# Exploring a minibinder for MraZ, substitution by substitution

The target is the transcriptional regulator MraZ from Phycisphaerales.

Target sequence: MLFTGQTDLTIDAKQRLAVPARYRQQLEASGQAAVWVCVPWPGRLLRLFPEATFERLGAAGDETLTPASDVAHMEATLFGLAERIEADSAGRLTLPRRHLELAGLSTQVVVVGVRNRLEVRDRGAWNATMPERFADLPALAERFESRRQGGQA

Starting minibinder: SLEERLQELREKKSVIFDFYVEMIMDYHDKYHLAKYELLKEGNLEKYKEVKKEYKETMKFMWASLDDFVANMNRKEQALEEAIQ

The predicted pose of the binder on its target:
């Protein structure tokens, strides 16, 4: 399933985030429970994965019996911080206080659909940095595409 | 079989390439956040340091991706020639 778009939201006093209806409907249409896995991520954001998506990503990483030490450390940190959150009857997620503190998020956030996940980001920083980040995209995309198609000289 | 090895190599190339994309984009996003906060604080001296570090590290990351792609393309070509 494909998540797109962004929605300005406010995390309430009980640390609840109302998942936008369009994303809740996508989960329901796929036959999945209203369960998200929340992971704090570097760069002042939280990632929210549908439960099935997180399980699939975790399973894909299981193919190595002896991972490099850096990979093993990163996996322990990410899986150790991951928390499974069931949405309430109003579609709200109670975000862990530890995750909000680690991510350094205030109550003024934006939820961004990023293909297989949602990201909860600081609204002020997102809006202020978006013009330059968008302006950089054509050059970055061209550099990645060039290298993906056949490398460069 | 050699054909199975070629398919596995191509899948591995794609997965690791996407990891590089994620790393470079995450670092790019982190830089823009740091820039925003330092300029908001008026800390121009620290901003110049962070900008220099960003440019140097980005150059390293792109070079690392180039080396990875060159290595994988060489292995892929060798398998393709062995199949023919």
């Amino acid at each position: 399933m494909l998540f797109t778009g962004q929605t300005d939201l406010t995390i309430d006093a009980k640390q609840r985030l109302a998942v936008p209806a369009r994303y809740r409907q996508q989960l329901e249409a796929s036959g999945q429970a209203a369960v998200w896995v929340c992971v704090p991520w570097p760069g002042r954001l939280l990632r929210l994965f549908p439960e099935a998506t997180f399980e699939r990503l975790g399973a894909a990483g299981d193919e190595t019996l002896t991972p490099a030490s850096d990979v093993a450390h990163m996996e322990a940190t990410l899986f150790g911080l991951a928390e499974r959150i069931e949405a309430d009857s109003a579609g709200r997620l109670t975000l862990p206080r530890r995750h909000l503190e680690l991510a350094g998020l205030s109550t003024q956030v934006v939820v961004v659909g990023v293909r297989n996940r949602l990201e909860v980001r600081d609204r002020g920083a997102w809006n202020a940095t978006m013009p330059e980040r968008f302006a950089d995209l054509p050059a970055l995309a061209e550099r990645f595409e060039s290298r993906r198609q056949g490398g460069q000289a | 079989s050699l054909e199975e090895r070629l398919q596995e190599l191509r899948e591995k190339k794609s997965v690791i390439f996407d990891f590089y994309v994620e790393m470079i984009m995450d670092y790019h996003d982190k830089y823009h956040l740091a820039k925003y906060e330092l300029l908001k604080e008026g800390n121009l001296e620290k901003y110049k340091e962070v900008k220099k570090e960003y440019k140097e590290t980005m150059k390293f990351m792109w070079a690392s991706l180039d080396d990875f792609v060159a290595n994988m393309n060489r292995k892929e070509q060798a398998l393709e020639e062995a199949i023919q």

All structures and effects on binding here are computational predictions, not measurements.

## Asp26Gln, Tyr36Glu, Trp62Asn and Asn73Asp

What happens when two aromatic residues turn polar? On the binder's first helix, Asp26 bonds with target Trp41 and Arg47, and Tyr36 covers target Ala125, Ala128 and Thr129. On the second, Trp62 rests against MraZ's Arg143, Phe144 and Arg147, while Asn73 hardly reaches the target.

Result: The modelled interface deteriorates sharply, with no reliable placement of the binder. Losing both rings may remove too much packing surface.

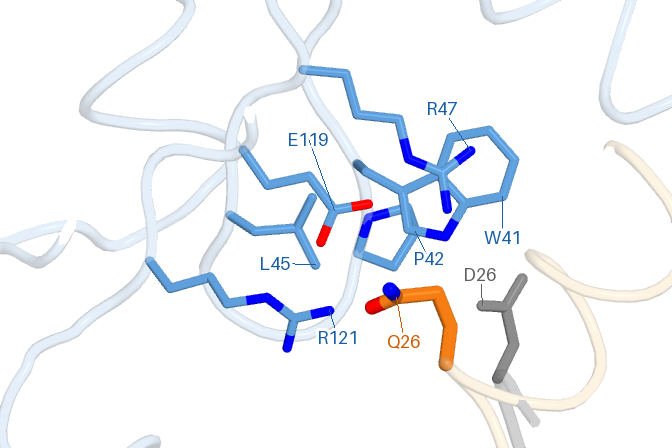
Asp26Gln near Trp41 and Arg47, with the old side chain gray, the new one orange and target residues blue. Here and below, any dashes link polar atoms that lie close in one sampled model; the text counts only contacts that most of the models share.

## Asp29His and Trp62Phe

How do histidine and a smaller aromatic fare? Binder Asp29 forms salt bridges with target Arg121 and Arg133, and Trp62 lies along the helix carrying target Phe144.

Result: The modelled interface improves, making this the working design. His29 hydrogen-bonds to target Arg121 and packs against Trp126 and Arg133, while Phe62 adds target Leu140 to its contacts. Either gain in packing could be responsible.

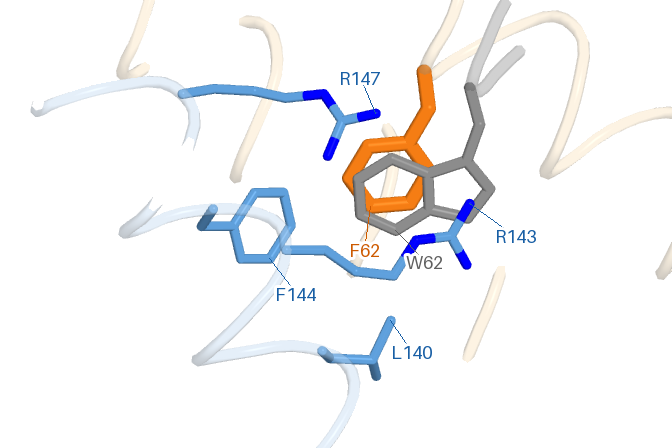
Trp62Phe among target Leu140, Arg143, Phe144 and Arg147.

## Asp26Thr and His32Arg

Does an acidic patch suit arginine? Binder His32 packs against target Thr129, Glu132 and Arg133 and hydrogen-bonds to Asp136. Binder Asp26 pairs with target Arg47 but also sits near the like-charged Glu119.

Result: The modelled interface deteriorates greatly. Arg32 forms salt bridges with target Glu132 and Asp136 but leaves Thr129 and Arg133, Thr26 lacks the Arg47 pairing, and the binder shifts. The new charge pairs apparently cannot cover these losses.

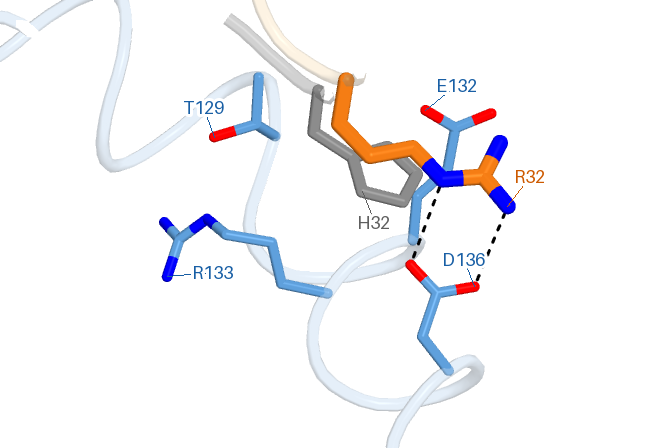
His32Arg beside target Thr129, Glu132, Arg133 and Asp136.

## Phe19Asn, Leu33Met, Lys35Leu and Leu65Asn

Can polar and nonpolar positions be reshuffled? Binder Phe19 grazes target Leu65, Leu33 meets target Gly43 and Arg44, and Lys35 pairs with target Glu132. The binder's own Leu65 packs against target Arg147.

Result: A large deterioration leaves the modelled interface without a dependable arrangement. Removing a salt bridge and a leucine contact could both contribute.

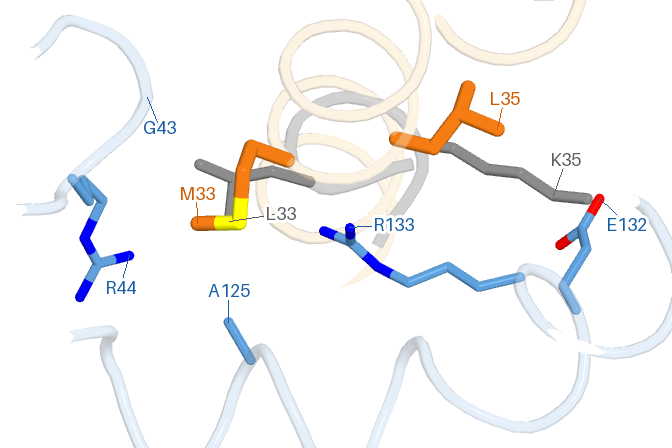
Leu33Met and Lys35Leu near target Gly43, Arg44 and Glu132.

## Asp26Trp and His32Ala

What if one side chain grows while another shrinks? Binder Asp26 bonds with target Trp41 and Arg47, and His32 with target Asp136.

Result: The modelled interface deteriorates. Trp26 packs against target Trp41, Pro42 and Met74 and hydrogen-bonds to the Pro42 backbone, but Ala32 retains only target Arg133. The added surface probably fails to replace the lost interactions.

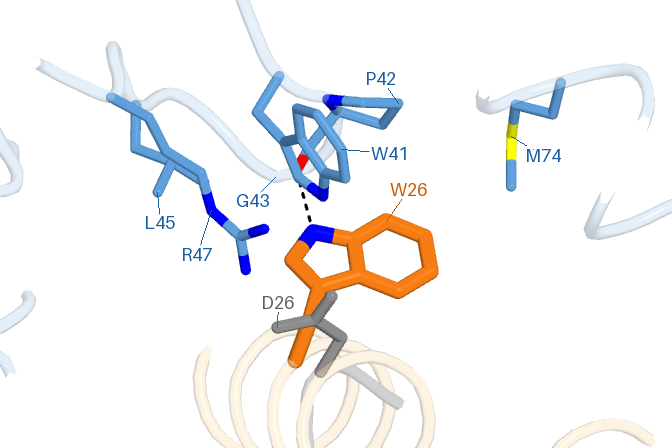
Asp26Trp beside target Trp41, Pro42, Arg47 and Met74.

## Asp18Gln and Ile24Glu

Can a negative charge move along the helix? Binder Asp18 forms a salt bridge with target Arg148, and Ile24 touches target Phe144.

Result: Here the modelled interface deteriorates severely. Gln18 only brushes Arg148, and binder Glu22 loses its pairing with target Arg47. Glu24 still meets Phe144, although a carboxylate is likely a poor neighbour for that nonpolar ring.

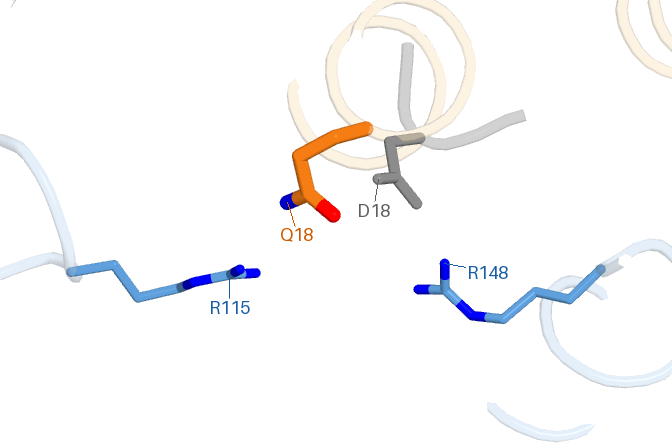
Asp18Gln near target Arg115 and Arg148.

## Ile16Lys, Phe17Leu, Phe19Ala and Lys35Arg

What comes of trading away two phenylalanines? Binder Phe17 packs against target Arg147 and Arg148, while Ile16 and Phe19 make little contact. Lys35 pairs with target Glu132.

Result: The modelled interface deteriorates. Arg35 preserves the salt bridge and Lys16 and Ala19 contribute little, but Leu17 reaches only Arg148. A broad ring may cover these arginines better.

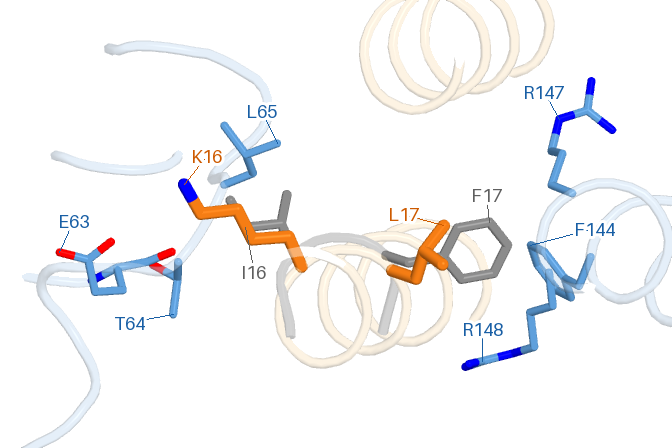
Phe17Leu and Ile16Lys near target Thr64, Leu65, Arg147 and Arg148.

## Leu33Lys and Tyr36Glu

Can charges replace packing? Binder Leu33 lies against target Gly43 and Arg44, and Tyr36 against target Ala125, Ala128 and Thr129.

Result: The modelled interface deteriorates drastically, and the binder's position becomes uncertain. Lysine could repel Arg44, while the alanine-rich patch offers glutamate no opposite charge.

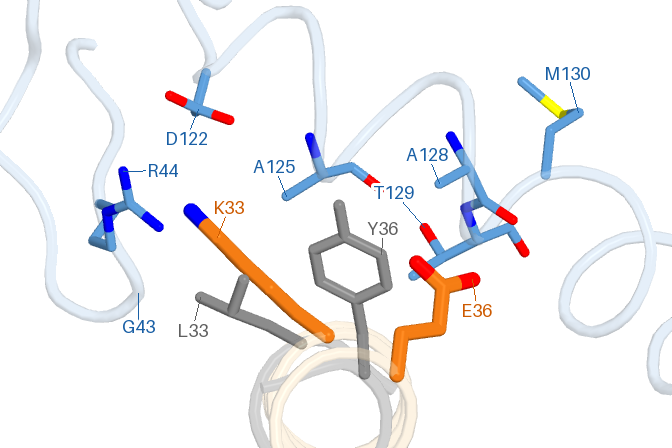
Tyr36Glu and Leu33Lys, overlaid on the earlier pose, near target Arg44, Ala125 and Ala128.

## Tyr36Asn and Leu65Asp

Will short polar side chains serve? Binder Tyr36 covers the patch around target Ala128, and binder Leu65 leans on target Arg147.

Result: No convincing complex emerges, and the modelled interface deteriorates steeply. Aspartate could in principle pair with arginine, but both substitutions sacrifice nonpolar surface, which may matter more.

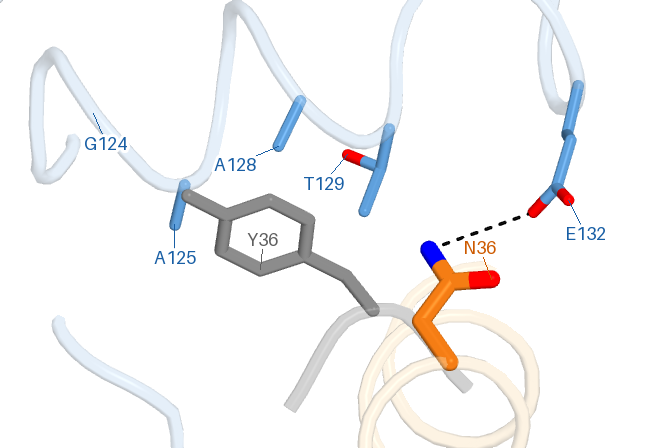
Tyr36Asn beside target Ala125, Ala128 and Thr129.

## Asp18Pro, Glu22Gln, Ile24Leu and Glu37Lys

How much do the acids matter? Binder Asp18 pairs with target Arg148, Glu22 with Arg47 and Arg117, and Glu37 with Arg44. Binder Ile24 contacts target Phe144.

Result: The modelled interface deteriorates heavily, with no trustworthy pose. Lost charge complementarity is a likely cause, and proline may also disturb the helix.

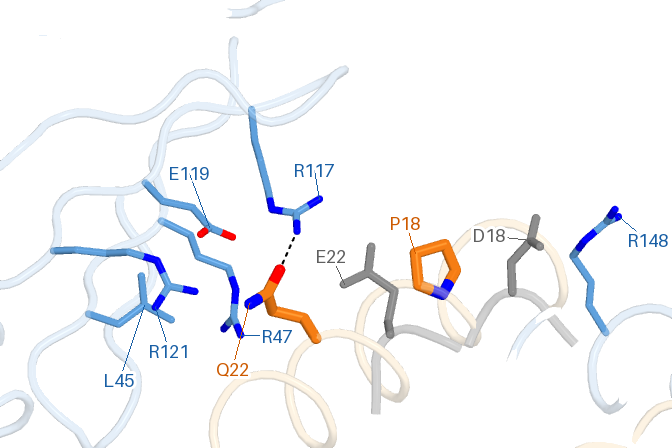
Glu22Gln and Asp18Pro near target Arg47, Arg117 and Arg148.

## Phe17Lys, Leu33Arg, Lys35Ser and Tyr36Ile

What does extra positive charge do? Binder Phe17 meets target Arg147 and Arg148, Leu33 meets Arg44, Lys35 pairs with Glu132, and Tyr36 covers Ala128.

Result: The binder finds no clear seat as the modelled interface deteriorates sharply. Both new positive charges occupy positions facing target arginines, so repulsion may compound the loss of the rings.

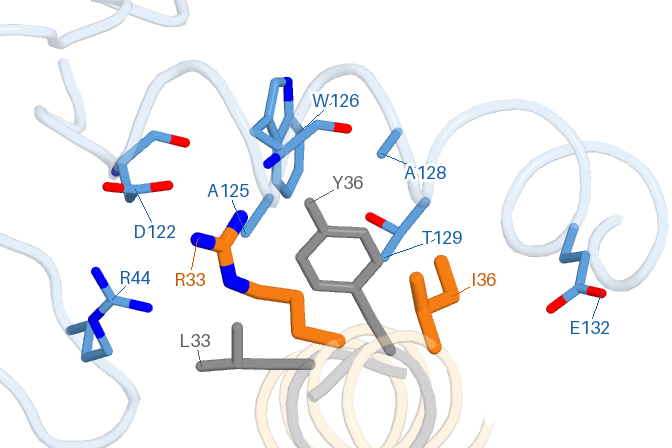
Leu33Arg and Tyr36Ile, superimposed on the earlier pose, near target Arg44, Ala125 and Ala128.

## Lys30Phe and Glu37Asp

What do an added ring and a shorter acid bring? Binder Lys30 has no consistent target contact, and Glu37 pairs with target Arg44.

Result: The modelled interface improves, and this mutant becomes the working design. Phe30 packs onto the target loop at Pro42 and Gly43, while Asp37 keeps the salt bridge. Covering that loop plausibly helps, though neither substitution is tested alone.

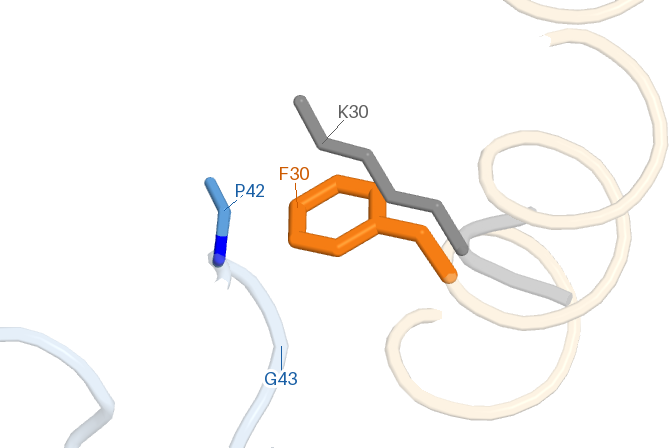
Lys30Phe beside target Pro42 and Gly43.

## Glu22Trp and Ile24Tyr

Is there room for more aromatics? Binder Glu22 now pairs with target Arg117, and Ile24 touches target Phe144.

Result: The modelled interface deteriorates markedly. Trp22 exchanges the salt bridge for packing against target Arg115. Tyr24 still reaches Phe144, but binder Met25 no longer does, suggesting that the bulk disturbs the fit.

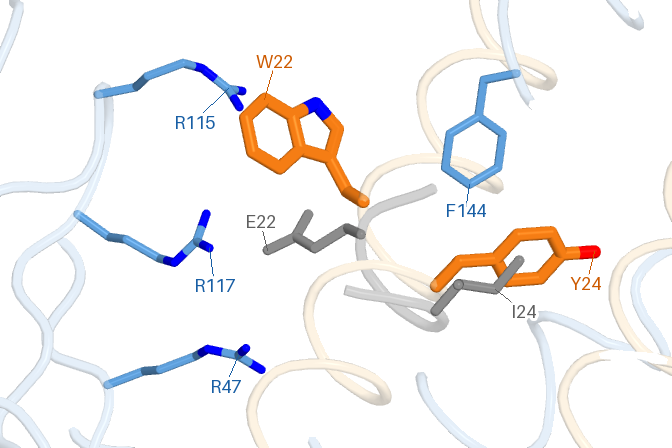
Glu22Trp and Ile24Tyr near target Arg115, Arg117 and Phe144.

## His32Arg and Phe68Trp

How does arginine fare with a different partner? Binder His32 spans target Thr129, Glu132, Arg133 and Asp136, while Phe68 skims target Thr66.

Result: The modelled interface again deteriorates greatly. Arg32 pairs with both acids but gives up Thr129 and Arg133, and Trp68 makes no lasting contact. The repeat suggests that histidine's fit matters more than added charge.

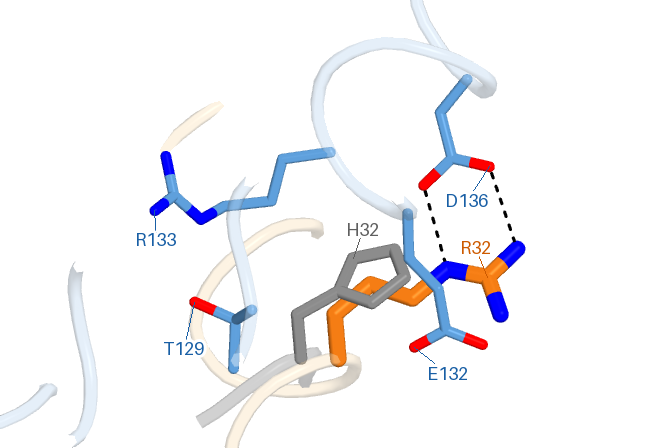
His32Arg with target Thr129, Glu132, Arg133 and Asp136.

## Tyr36Ile and Leu65Gln

Can a branched side chain stand in for a ring? Binder Tyr36 lies across target Ala125, Ala128 and Thr129, and binder Leu65 contacts target Arg147.

Result: The modelled interface deteriorates severely, leaving the docking unresolved. Isoleucine may lack tyrosine's reach, though the polar Gln65 could equally be responsible.

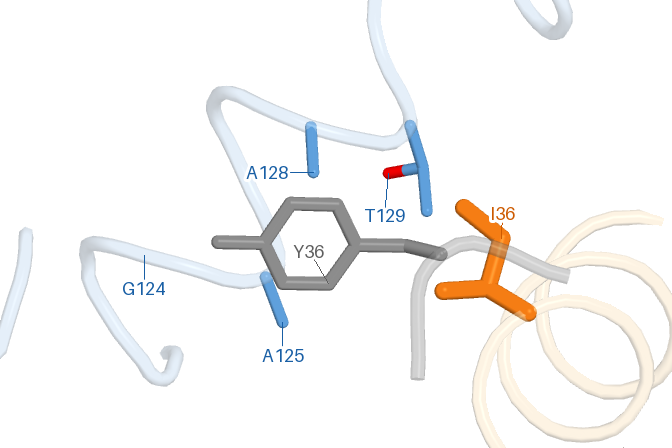
Tyr36Ile near target Gly124, Ala125, Ala128 and Thr129.

## Leu33Phe and Tyr36Arg

Can the ring move a helical turn? Binder Leu33 touches target Gly43 and Arg44, next to Tyr36 on target Ala125, Ala128 and Thr129.

Result: There is a large deterioration in the modelled interface. Phe33 reaches target Arg44, Ala125, Trp126 and Thr129, while Arg36 keeps Ala128 and Thr129. These plentiful contacts do not explain the drop.

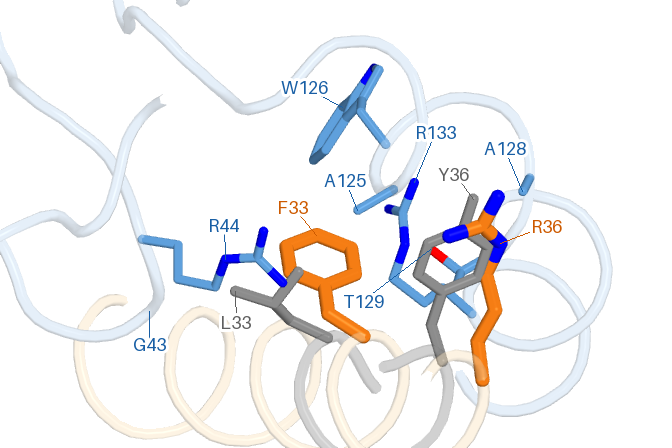
Leu33Phe and Tyr36Arg among target Arg44, Ala125, Trp126, Ala128 and Thr129.

## His32Asn and Phe62His

Will more polar stand-ins do? Binder His32 packs around target Glu132 and bonds to Asp136, and Phe62 rests against target Arg143, Phe144 and Arg147.

Result: The modelled interface deteriorates drastically, and no pose is credible. Asparagine lacks histidine's ring, and His62 may be too polar for its site.

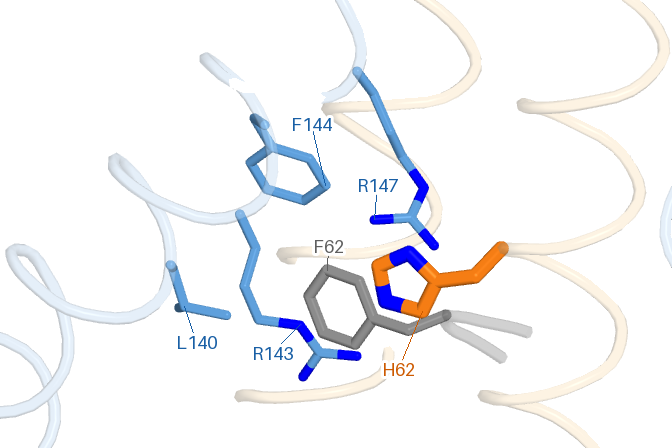
Phe62His beside target Leu140, Arg143, Phe144 and Arg147.

## Phe30Leu and Tyr36Asn

Are smaller side chains enough? Binder Phe30 covers target Pro42 and Gly43, and Tyr36 covers target Ala125, Ala128 and Thr129.

Result: The modelled interface deteriorates. Leu30 keeps both loop contacts, whereas Asn36 holds only Thr129. Uncovering the alanines is the likelier cause.

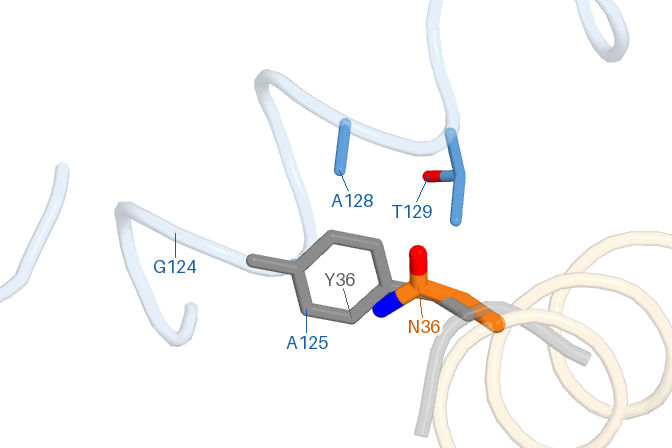
Tyr36Asn next to target Ala125, Ala128 and Thr129.

## Ser14Asp, Phe19Gln, His28Asn and Leu33Val

What follows from trimming three side chains and adding an acid? Binder Ser14 grazes target Arg148, Phe19 now touches Met74, His28 packs against Asp136 and Leu140, and Leu33 meets Gly43 and Arg44.

Result: The modelled interface improves, giving a new working design. Asn28 hydrogen-bonds to target Asp136, while Asp14, Gln19 and Val33 make little or no contact. Binder Phe17 gains target Phe144, and Tyr36 gains Gly124. Smaller neighbours may let these rings settle, but no single substitution can be credited.

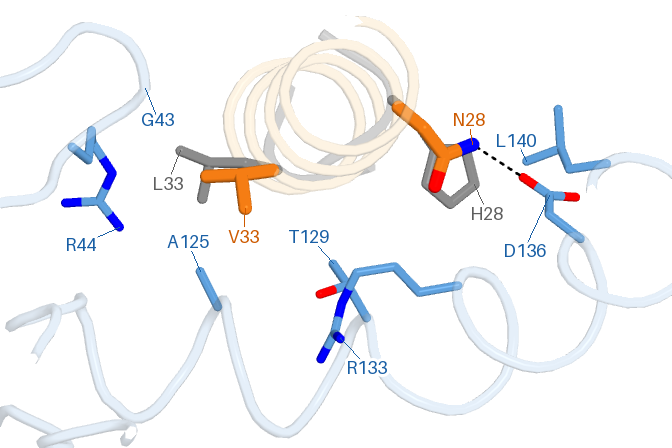
Leu33Val and His28Asn near target Gly43, Arg44, Asp136 and Leu140.

## What MraZ wants from a binder

The best design overall carries Ser14Asp, Phe19Gln, His28Asn, Asp29His, Lys30Phe, Leu33Val, Glu37Asp and Trp62Phe. Its modelled interface is confidently predicted and greatly improved over the start.

Final sequence: SLEERLQELREKKDVIFDQYVEMIMDYNHFYHVAKYDLLKEGNLEKYKEVKKEYKETMKFMFASLDDFVANMNRKEQALEEAIQ

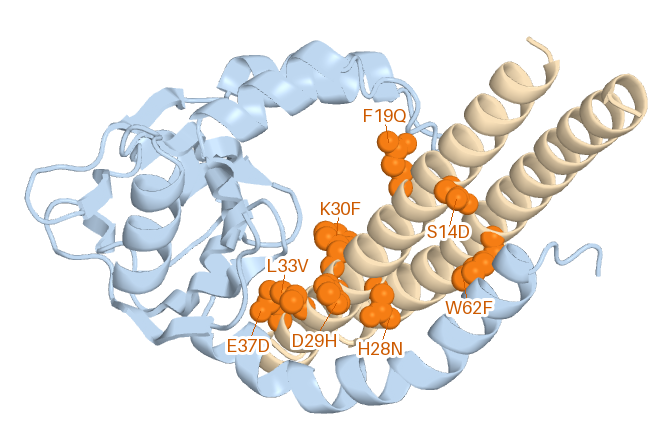
The final complex, with MraZ pale blue, the binder pale orange and substituted side chains as orange spheres.

The predictions favor a nonpolar cluster around target Phe144, built from binder Phe17, Val21, Ile24, Met25 and Phe62, with Leu65 against nearby Arg147. They also favor rings along the first helix: His29 on target Trp126 and Arg133, Phe30 on the Pro42 loop, His32 between Thr129 and Asp136, and Tyr36 over Ala125 and Ala128. Every mutant replacing His32 or Tyr36 fares worse, though always with other substitutions present.

Acids at binder positions 18, 22, 26, 37 and 66 complement MraZ's arginines, while Lys35 pairs with target Glu132 and Asn28 bonds to target Asp136. Position 33 accepts a small valine.

The predictions discourage stripping those acids, placing positive charges opposite target arginines, and making positions 24, 62 or 65 polar. Extra bulk or a new salt bridge is no guarantee of stronger predicted binding when it displaces an existing fit.